The target was a tyrosine specific protein phosphatases domain-containing protein from Bdelloidea.

Target sequence: MNNQASMPPYFQWIIDKRLAICAHPFHASHIRYLLEQRIHTVISISDTYSSGIPNQSRADLHVHTINVPDGGAPTMQQCQQFVHRMEIARQREEGVVVECIRGKGSAGVLIGCYLLALWKVPPDYIVNHLRLIRPITLETSLQEQQLVDYHSTLAPTQRHFYAEVDQPHSWDIDTSYLNTTPLATPQQLSLA

Starting minibinder: MTAKERRFEEIKRRVKIQPDAESLKQYFFELFDLFVRSRNPKLKYRIRLFGKEVYKMYKEAAAQ

Here is the predicted structure of the unmutated complex.
């Protein structure tokens, strides 16, 4: 009986226990791994339908496909829907994984939209950060511009990165992907 | 000087001493974390400006 979980290809947390990225999870063992990580939502980014996720998935796994042409950017509505799903998952204490093979740059737009509001970080700083993390890249000026445009839709208090803001609870400022303490304190990471 | 300001000055010193590509990448991540955790708007602005310079230095170093 081969019931062992295995990490999907190129799996990496962006925000520990909250947001990850991977390539297509083609095997049941990959799905078991995601569920073991409390990841119940997969956002699949493709210029076509996702070809490999066995999404006759159990009642516990939700797969949402976002169609973005190669080199294109997610629409404003797609960005807003992604951020909304992130908030739903956060309220449920569940993780989300963004799966991308052909839409690597567009995954950066979705992830960036979430991080902009969460961390109150300027778009240019998010772009540089994401380009350093991994093969998540903002490949085109259209993708970078969509991140800037999304930022402009935020409430003024979310856009003012230099204003003194209410001190967020450490839970609400989650940089746990920078923390070498695995999974115990999701709001703190250190770079390795 | 606050702990966060001291951390920022330390990172600036390290950039002068060891500006290789791998170190610059690490310094950028440290500046990013410091930006997110800082609440002082003047410090955040200074961190952002310096972080942009560090990123530029990284690209130049990595291209070699």
């Amino acid at each position: 009986m081969n019931n062992q979980a295995s990490m999907p290809p190129y799996f990496q947390w962006i925000i520990d226990k909250r947001l990850a990225i991977c390539a297509h999870p083609f095997h049941a063992s990959h799905i078991r791994y995601l569920l073991e990580q409390r990841i119940h939502t997969v956002i699949s980014i493709s210029d076509t339908y996702s070809s490999g996720i066995p999404n006759q998935s159990r009642a516990d796994l939700h797969v949402h496909t976002i169609n973005v042409p190669d080199g294109g950017a997610p629409t404003m509505q797609q960005c807003q829907q992604f951020v909304h799903r992130m908030e739903i998952a956060r309220q449920r204490e569940e993780g989300v994984v963004v799966e991308c093979i052909r839409g690597k740059g567009s995954a950066g737009v979705l992830i960036g939209c979430y991080l902009l509001a969460l961390w109150k970080v300027p778009p240019d700083y998010i772009v540089n950060h994401l380009r350093l993390i991994r093969p998540i890249t903002l490949e085109t000026s259209l993708q970078e511009q969509q991140l800037v445009d999304y930022h402009s839709t935020l409430a003024p208090t979310q856009r003012h990165f230099y204003a003194e803001v209410d001190q967020p609870h450490s839970w609400d400022i989650d940089t746990s992907y920078l923390n070498t303490t695995p999974l115990a304190t999701p709001q703190q990471l250190s770079l390795a | 000087m606050t702990a966060k300001e001291r951390r920022f000055e330390e990172i600036k010193r390290r950039v002068k001493i060891q500006p290789d590509a791998e170190s610059l990448k690490q310094y950028f991540f440290e500046l990013f974390d410091l930006f997110v955790r800082s609440r002082n708007p003047k410090l955040k602005y200074r961190i952002r400006l310096f972080g942009k310079e560090v990123y530029k230095m990284y690209k130049e170093a990595a291209a070699q």

Every structure and every change in binding described here came from a model's predictions, not from measurement.

## Step 1: Positions 32, 39 and 44

We began with three binder substitutions: Phe32 to Trp in helix 2, Arg39 to Lys in the following loop, and Lys44 to Glu in helix 3. The result was a large predicted loss. Phe32 had nestled among the target's Trp119, Val121, Tyr125, Ile126 and His129, while Arg39 and Lys44 had touched target Gln167 and Tyr162, respectively. The variant could not be placed reliably. Tryptophan may have been too bulky, but any of the three could have been responsible.

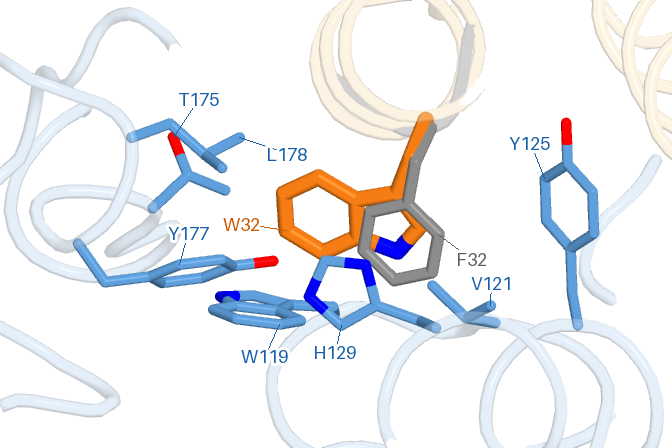
Phe32 to Trp, overlaid on the parent's pose near target Trp119, Val121, Tyr125 and His129, with the old side chain gray, the new one orange and target residues blue. Only one of the repeated predictions is pictured each time, with dashes for its possible hydrogen bonds; the text counts only contacts that most of the models share.

## Step 2: Positions 32, 41 and 48

Next came Phe32 to Leu with two helix 3 substitutions, Pro41 to Ser and Arg48 to Tyr. Predicted affinity increased, and this became the parent. Arg48 had formed a salt bridge with target Asp124. Tyr48 hydrogen-bonded to that aspartate instead and lay against target Pro122, Tyr125 and Phe161. Its ring plausibly suited this partly polar, partly hydrophobic patch, though it was not tested alone. Meanwhile, Leu32 fell short of target Val121 and Ile126, and Ser41 missed target Glu164.

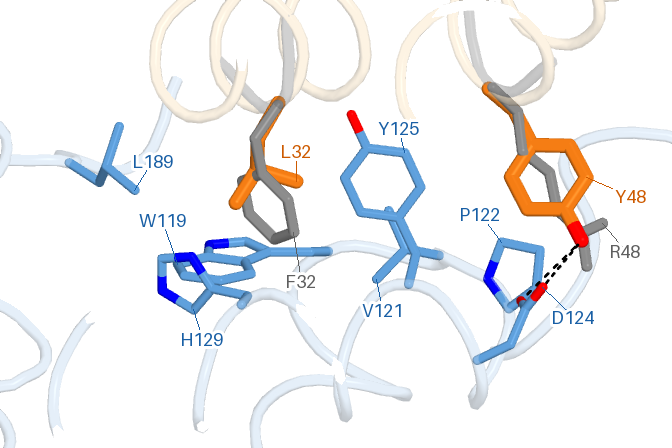
Phe32 to Leu and Arg48 to Tyr, with target Trp119, Pro122, Asp124 and Tyr125.

## Step 3: Position 36

Val36 to Leu, in helix 2, scored below the parent. Both side chains touched target Trp119, but the binder moved, and its Phe28 and Leu32 lost target Asn128 and Tyr125, respectively. Perhaps the longer side chain nudged the helix out of place in this parent.

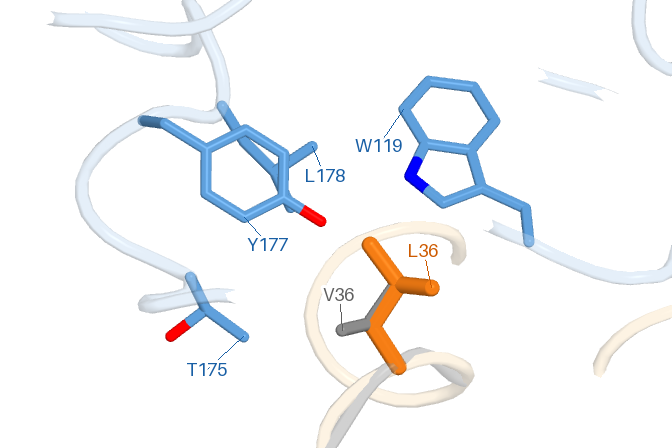
Val36 to Leu, beside target Trp119, Thr175, Tyr177 and Leu178.

## Step 4: Positions 41 and 49

With Ser41 to Pro and Leu49 to Lys, both in helix 3, the modelled interaction got stronger, and both were carried forward. The restored proline met target Val165, whereas serine had met Tyr162. Position 49 made no lasting contact either way, so the contacts explained little. Proline might have steadied the start of the helix, or lysine might have suited an exposed site.

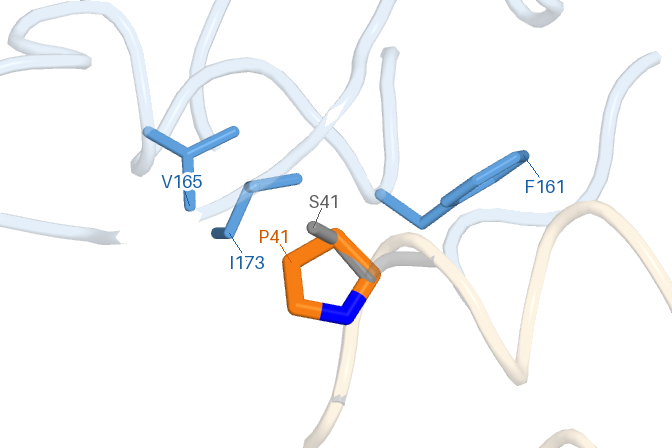
Ser41 to Pro, near target Phe161, Val165 and Ile173.

## Step 5: Positions 28 and 45

Phe28 to Tyr in helix 2, together with Tyr45 to Lys in helix 3, brought a predicted loss. Tyr28 kept the contacts with target Tyr125, Asn128, His129 and Leu132, and added a hydrogen bond to the Tyr125 backbone. Position 45 traded target Phe161 for Tyr162. Binder Arg39 gained a salt bridge to target Glu164, but binder Lys52 lost its bridge to Asp124. So new polar bonds did not guarantee a better prediction.

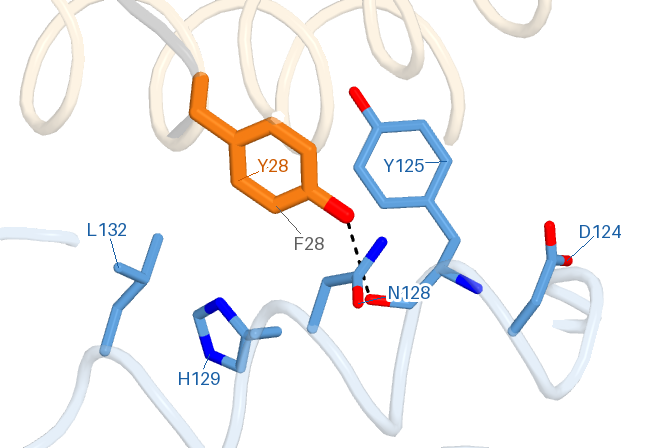
Phe28 to Tyr, among target Tyr125, Asn128, His129 and Leu132.

## Step 6: Positions 32, 45 and 48

This step combined Leu32 to Phe, Tyr45 to Glu and Tyr48 to Arg. Predicted affinity decreased sharply, and no dependable pose emerged. In the parent, Tyr45 had rested on target Phe161, and Tyr48 on Pro122, Asp124 and Tyr125. Removing both rings may have left helix 3 poorly anchored, though the three effects could not be separated.

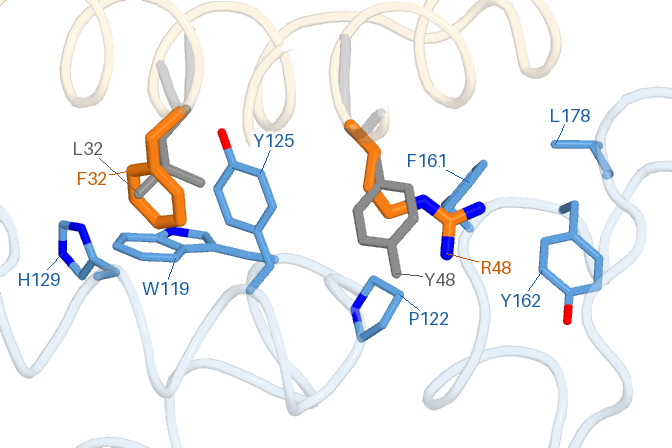
Leu32 to Phe and Tyr48 to Arg, overlaid on the parent's pose by target Trp119, Pro122, Tyr125 and Phe161.

## Step 7: Positions 31, 35 and 52

Leu31 to Gly and Phe35 to Tyr in helix 2, plus Lys52 to Glu in helix 3, scored about level with the parent and were not kept. Leu31 had only grazed target Tyr125, whereas the Gly31 backbone hydrogen-bonded to it. On the target, Tyr35 kept Val121 and exchanged Phe161 for Pro122 and Tyr125. Glu52, however, put a negative charge beside target Asp124 in place of a salt bridge. Gains and costs may have cancelled.

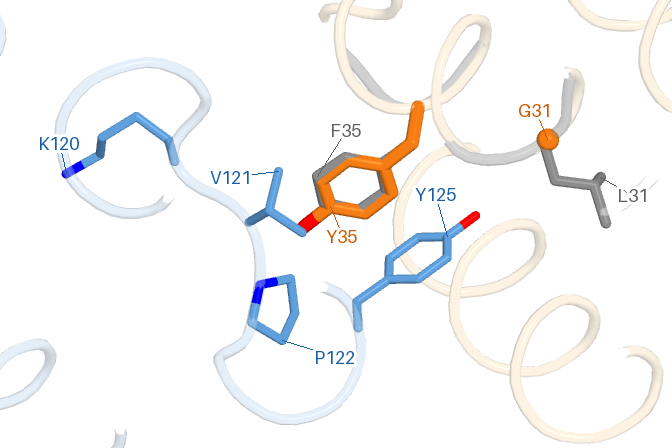
Phe35 to Tyr and Leu31 to Gly, with target Val121, Pro122 and Tyr125.

## Step 8: Positions 25, 41 and 45

The variant with Lys25 to Glu, Pro41 to Tyr and Tyr45 to Phe was predicted to bind far worse. Lys25, in helix 2, had touched target Leu132 near the positive Arg134, so glutamate looked reasonable on charge alone. Pro41 and Tyr45 had met target Val165 and Phe161. With no trustworthy pose for the variant, the contacts could not identify the cause.

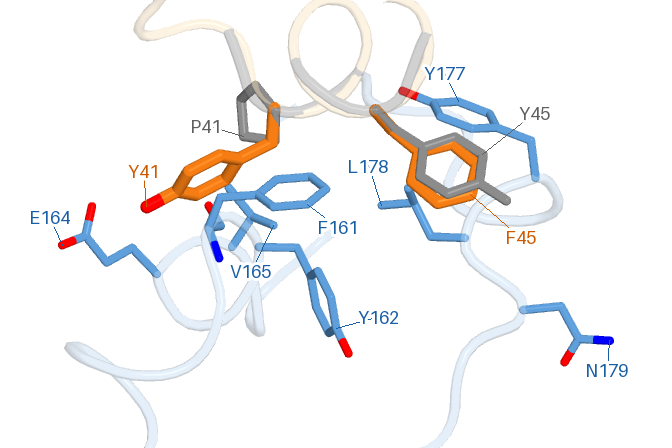
Pro41 to Tyr and Tyr45 to Phe, overlaid on the parent's pose near target Phe161, Tyr162 and Val165.

## Step 9: Position 29

Phe29 to Leu, in helix 2, weakened the modelled interaction. The ring had spanned target His129 and Leu132, but leucine reached only Leu132. Target Asp124 also lost its hydrogen bond to binder Tyr48 and its salt bridge to Lys52. Being hydrophobic was apparently not enough here without the ring's reach.

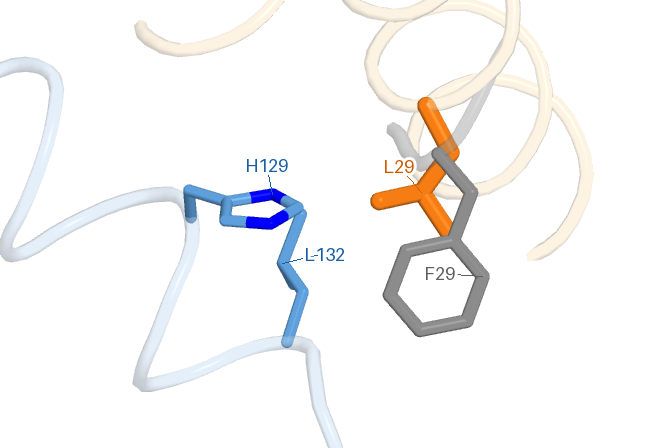
Phe29 to Leu, facing target His129 and Leu132.

## Step 10: Position 45

On its own, Tyr45 to Glu lowered predicted affinity. Glutamate still touched target Phe161, but a carboxylate was probably a poorer partner for that ring than tyrosine had been. Binder Lys52 also slipped off target Tyr125. This substitution may therefore have contributed to the loss in step 6.

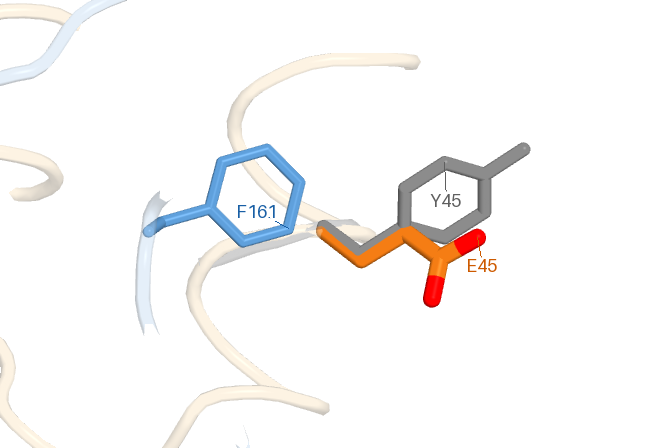
Tyr45 to Glu, beside target Phe161.

## Step 11: Position 32

On its own, Leu32 to Phe gave a predicted gain and became the parent. Leucine had touched target Trp119, Tyr125 and His129, and the ring added Val121 and Ile126. As the binder resettled, its Phe29 reached target Ile133, and its Phe35 reached Pro122 and Tyr125. Phenylalanine seemed to fill this largely hydrophobic pocket more completely, suggesting that step 2 had improved despite its leucine.

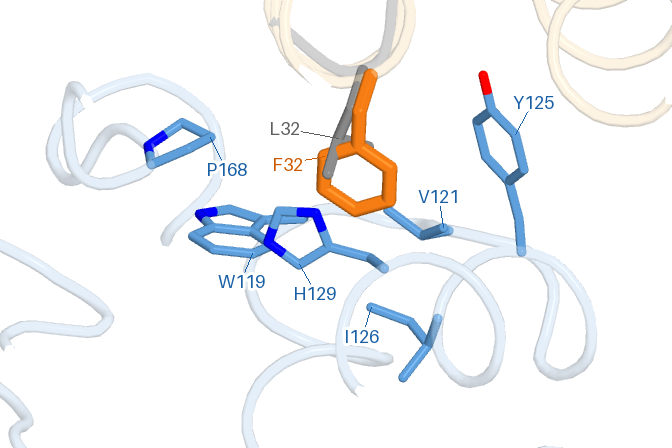
Leu32 to Phe, among target Trp119, Val121, Tyr125, Ile126 and His129.

## Step 12: Position 29

Phe29 to Pro scored far below the parent. Proline held none of the ring's contacts with target His129, Leu132 and Ile133, and binder Phe32 lost target Val121 and Ile126. Because proline lacks the backbone hydrogen that a helix relies on, it probably distorted helix 2 as well as removing the ring.

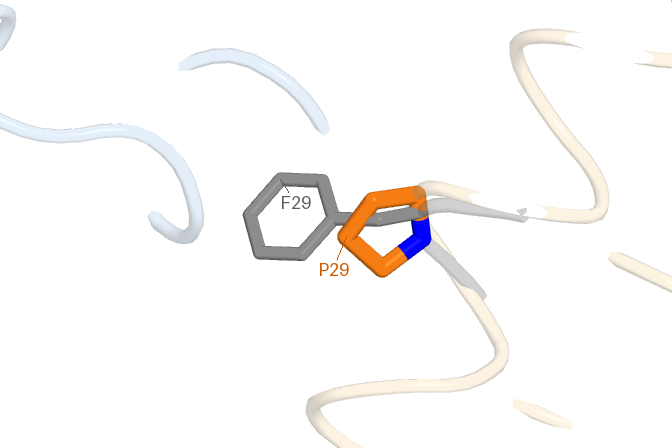
Phe29 to Pro, with no target residue near enough to be drawn.

## Step 13: Positions 28, 36 and 45

Phe28 to His, Val36 to Leu and Tyr45 to Arg left predicted affinity essentially unchanged, and the parent stayed. His28 gave up target Tyr125 but hydrogen-bonded to His129, possibly an even trade. Leu36 still met target Trp119. Arg45 lay against target Phe161 and Tyr162, whereas Tyr45 had no persistent contact in this parent.

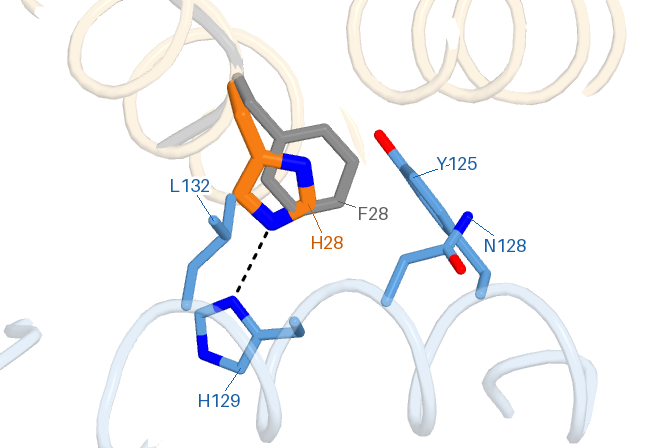
Phe28 to His, with target Tyr125, Asn128, His129 and Leu132.

## Step 14: Positions 29 and 45

With Phe29 to Leu and Tyr45 to Arg, the design was predicted to bind worse. Leu29 kept target Leu132 but lost His129 and Ile133, while Arg45 only brushed target Phe161 and Tyr162. Given step 9, the missing ring at position 29 was the likelier cause.

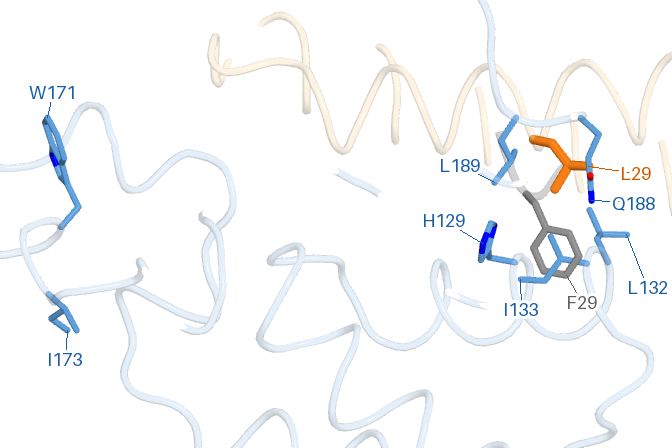
Phe29 to Leu, near target His129, Leu132 and Ile133.

## Step 15: Positions 28 and 45

Pairing Phe28 to His with Tyr45 to Arg produced neither a predicted gain nor a loss, so the parent remained. His28 again hydrogen-bonded to target His129, and Arg45 touched target Phe161. Binder Phe29 and Asp33 picked up target Pro186 and Leu183, while binder His28 and Lys52 let go of Tyr125. These changes apparently balanced.

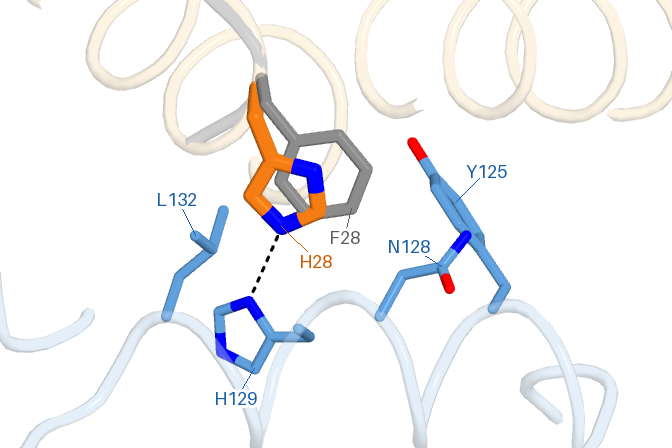
Phe28 to His, beside target Tyr125, Asn128, His129 and Leu132.

## Step 16: Positions 28 and 36

Phe28 to His with Val36 to Leu scored about the same as the parent and was not kept. His28 again traded target Tyr125 for a hydrogen bond to His129, and Leu36 stayed on target Trp119. The penalty from step 3 did not show, perhaps because Phe32 now anchored the helix or because His28 compensated.

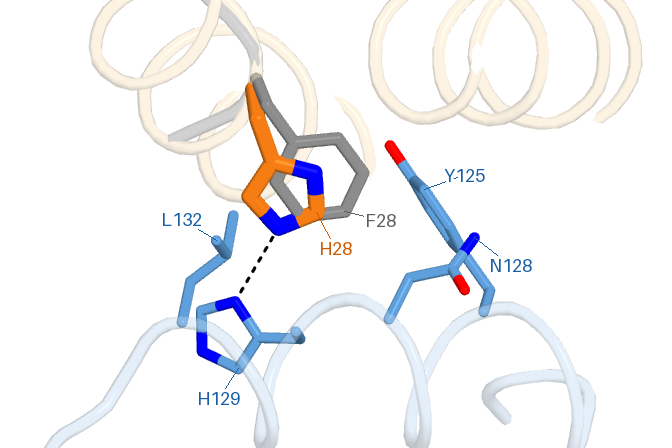
Phe28 to His, among target Tyr125, Asn128, His129 and Leu132.

## The best design and its lessons

The best design came from step 11: MTAKERRFEEIKRRVKIQPDAESLKQYFFELFDLFVRSRNPKLKYRIYKFGKEVYKMYKEAAAQ

It was predicted to bind far better than the start, with a confidently modelled interface. Only two substitutions remained, Arg48 to Tyr and Leu49 to Lys. Tyr48 was the one in contact with the target, but neither was tested alone.

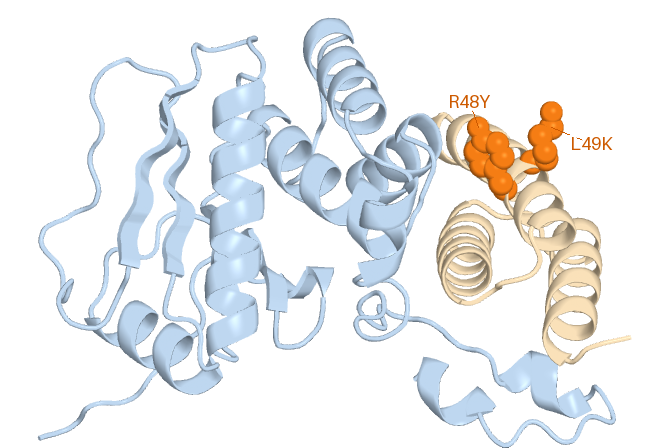
The final complex, with the target pale blue, the binder pale orange and the side chains that differ from the start as orange spheres.

So what did this target want? The predictions favored an aromatic face on binder helix 2: Phe32 in the pocket between target Trp119 and His129, Phe29 across His129, Leu132 and Ile133, and Phe28 and Phe35 alongside. Histidine at 28 and tyrosine at 35 were tolerated in combinations, and valine was the safer choice at 36.

On binder helix 3, they favored Tyr48 and Lys52, each pairing a polar bond to target Asp124 with packing against Tyr125. Binder Lys25, Tyr55 and Tyr58 completed the cover over target Leu132.

They disfavored leucine at binder position 29 or 32, glutamate at 45 and especially proline at 29. Extra hydrogen bonds brought no predicted gain in variants that gave up other contacts.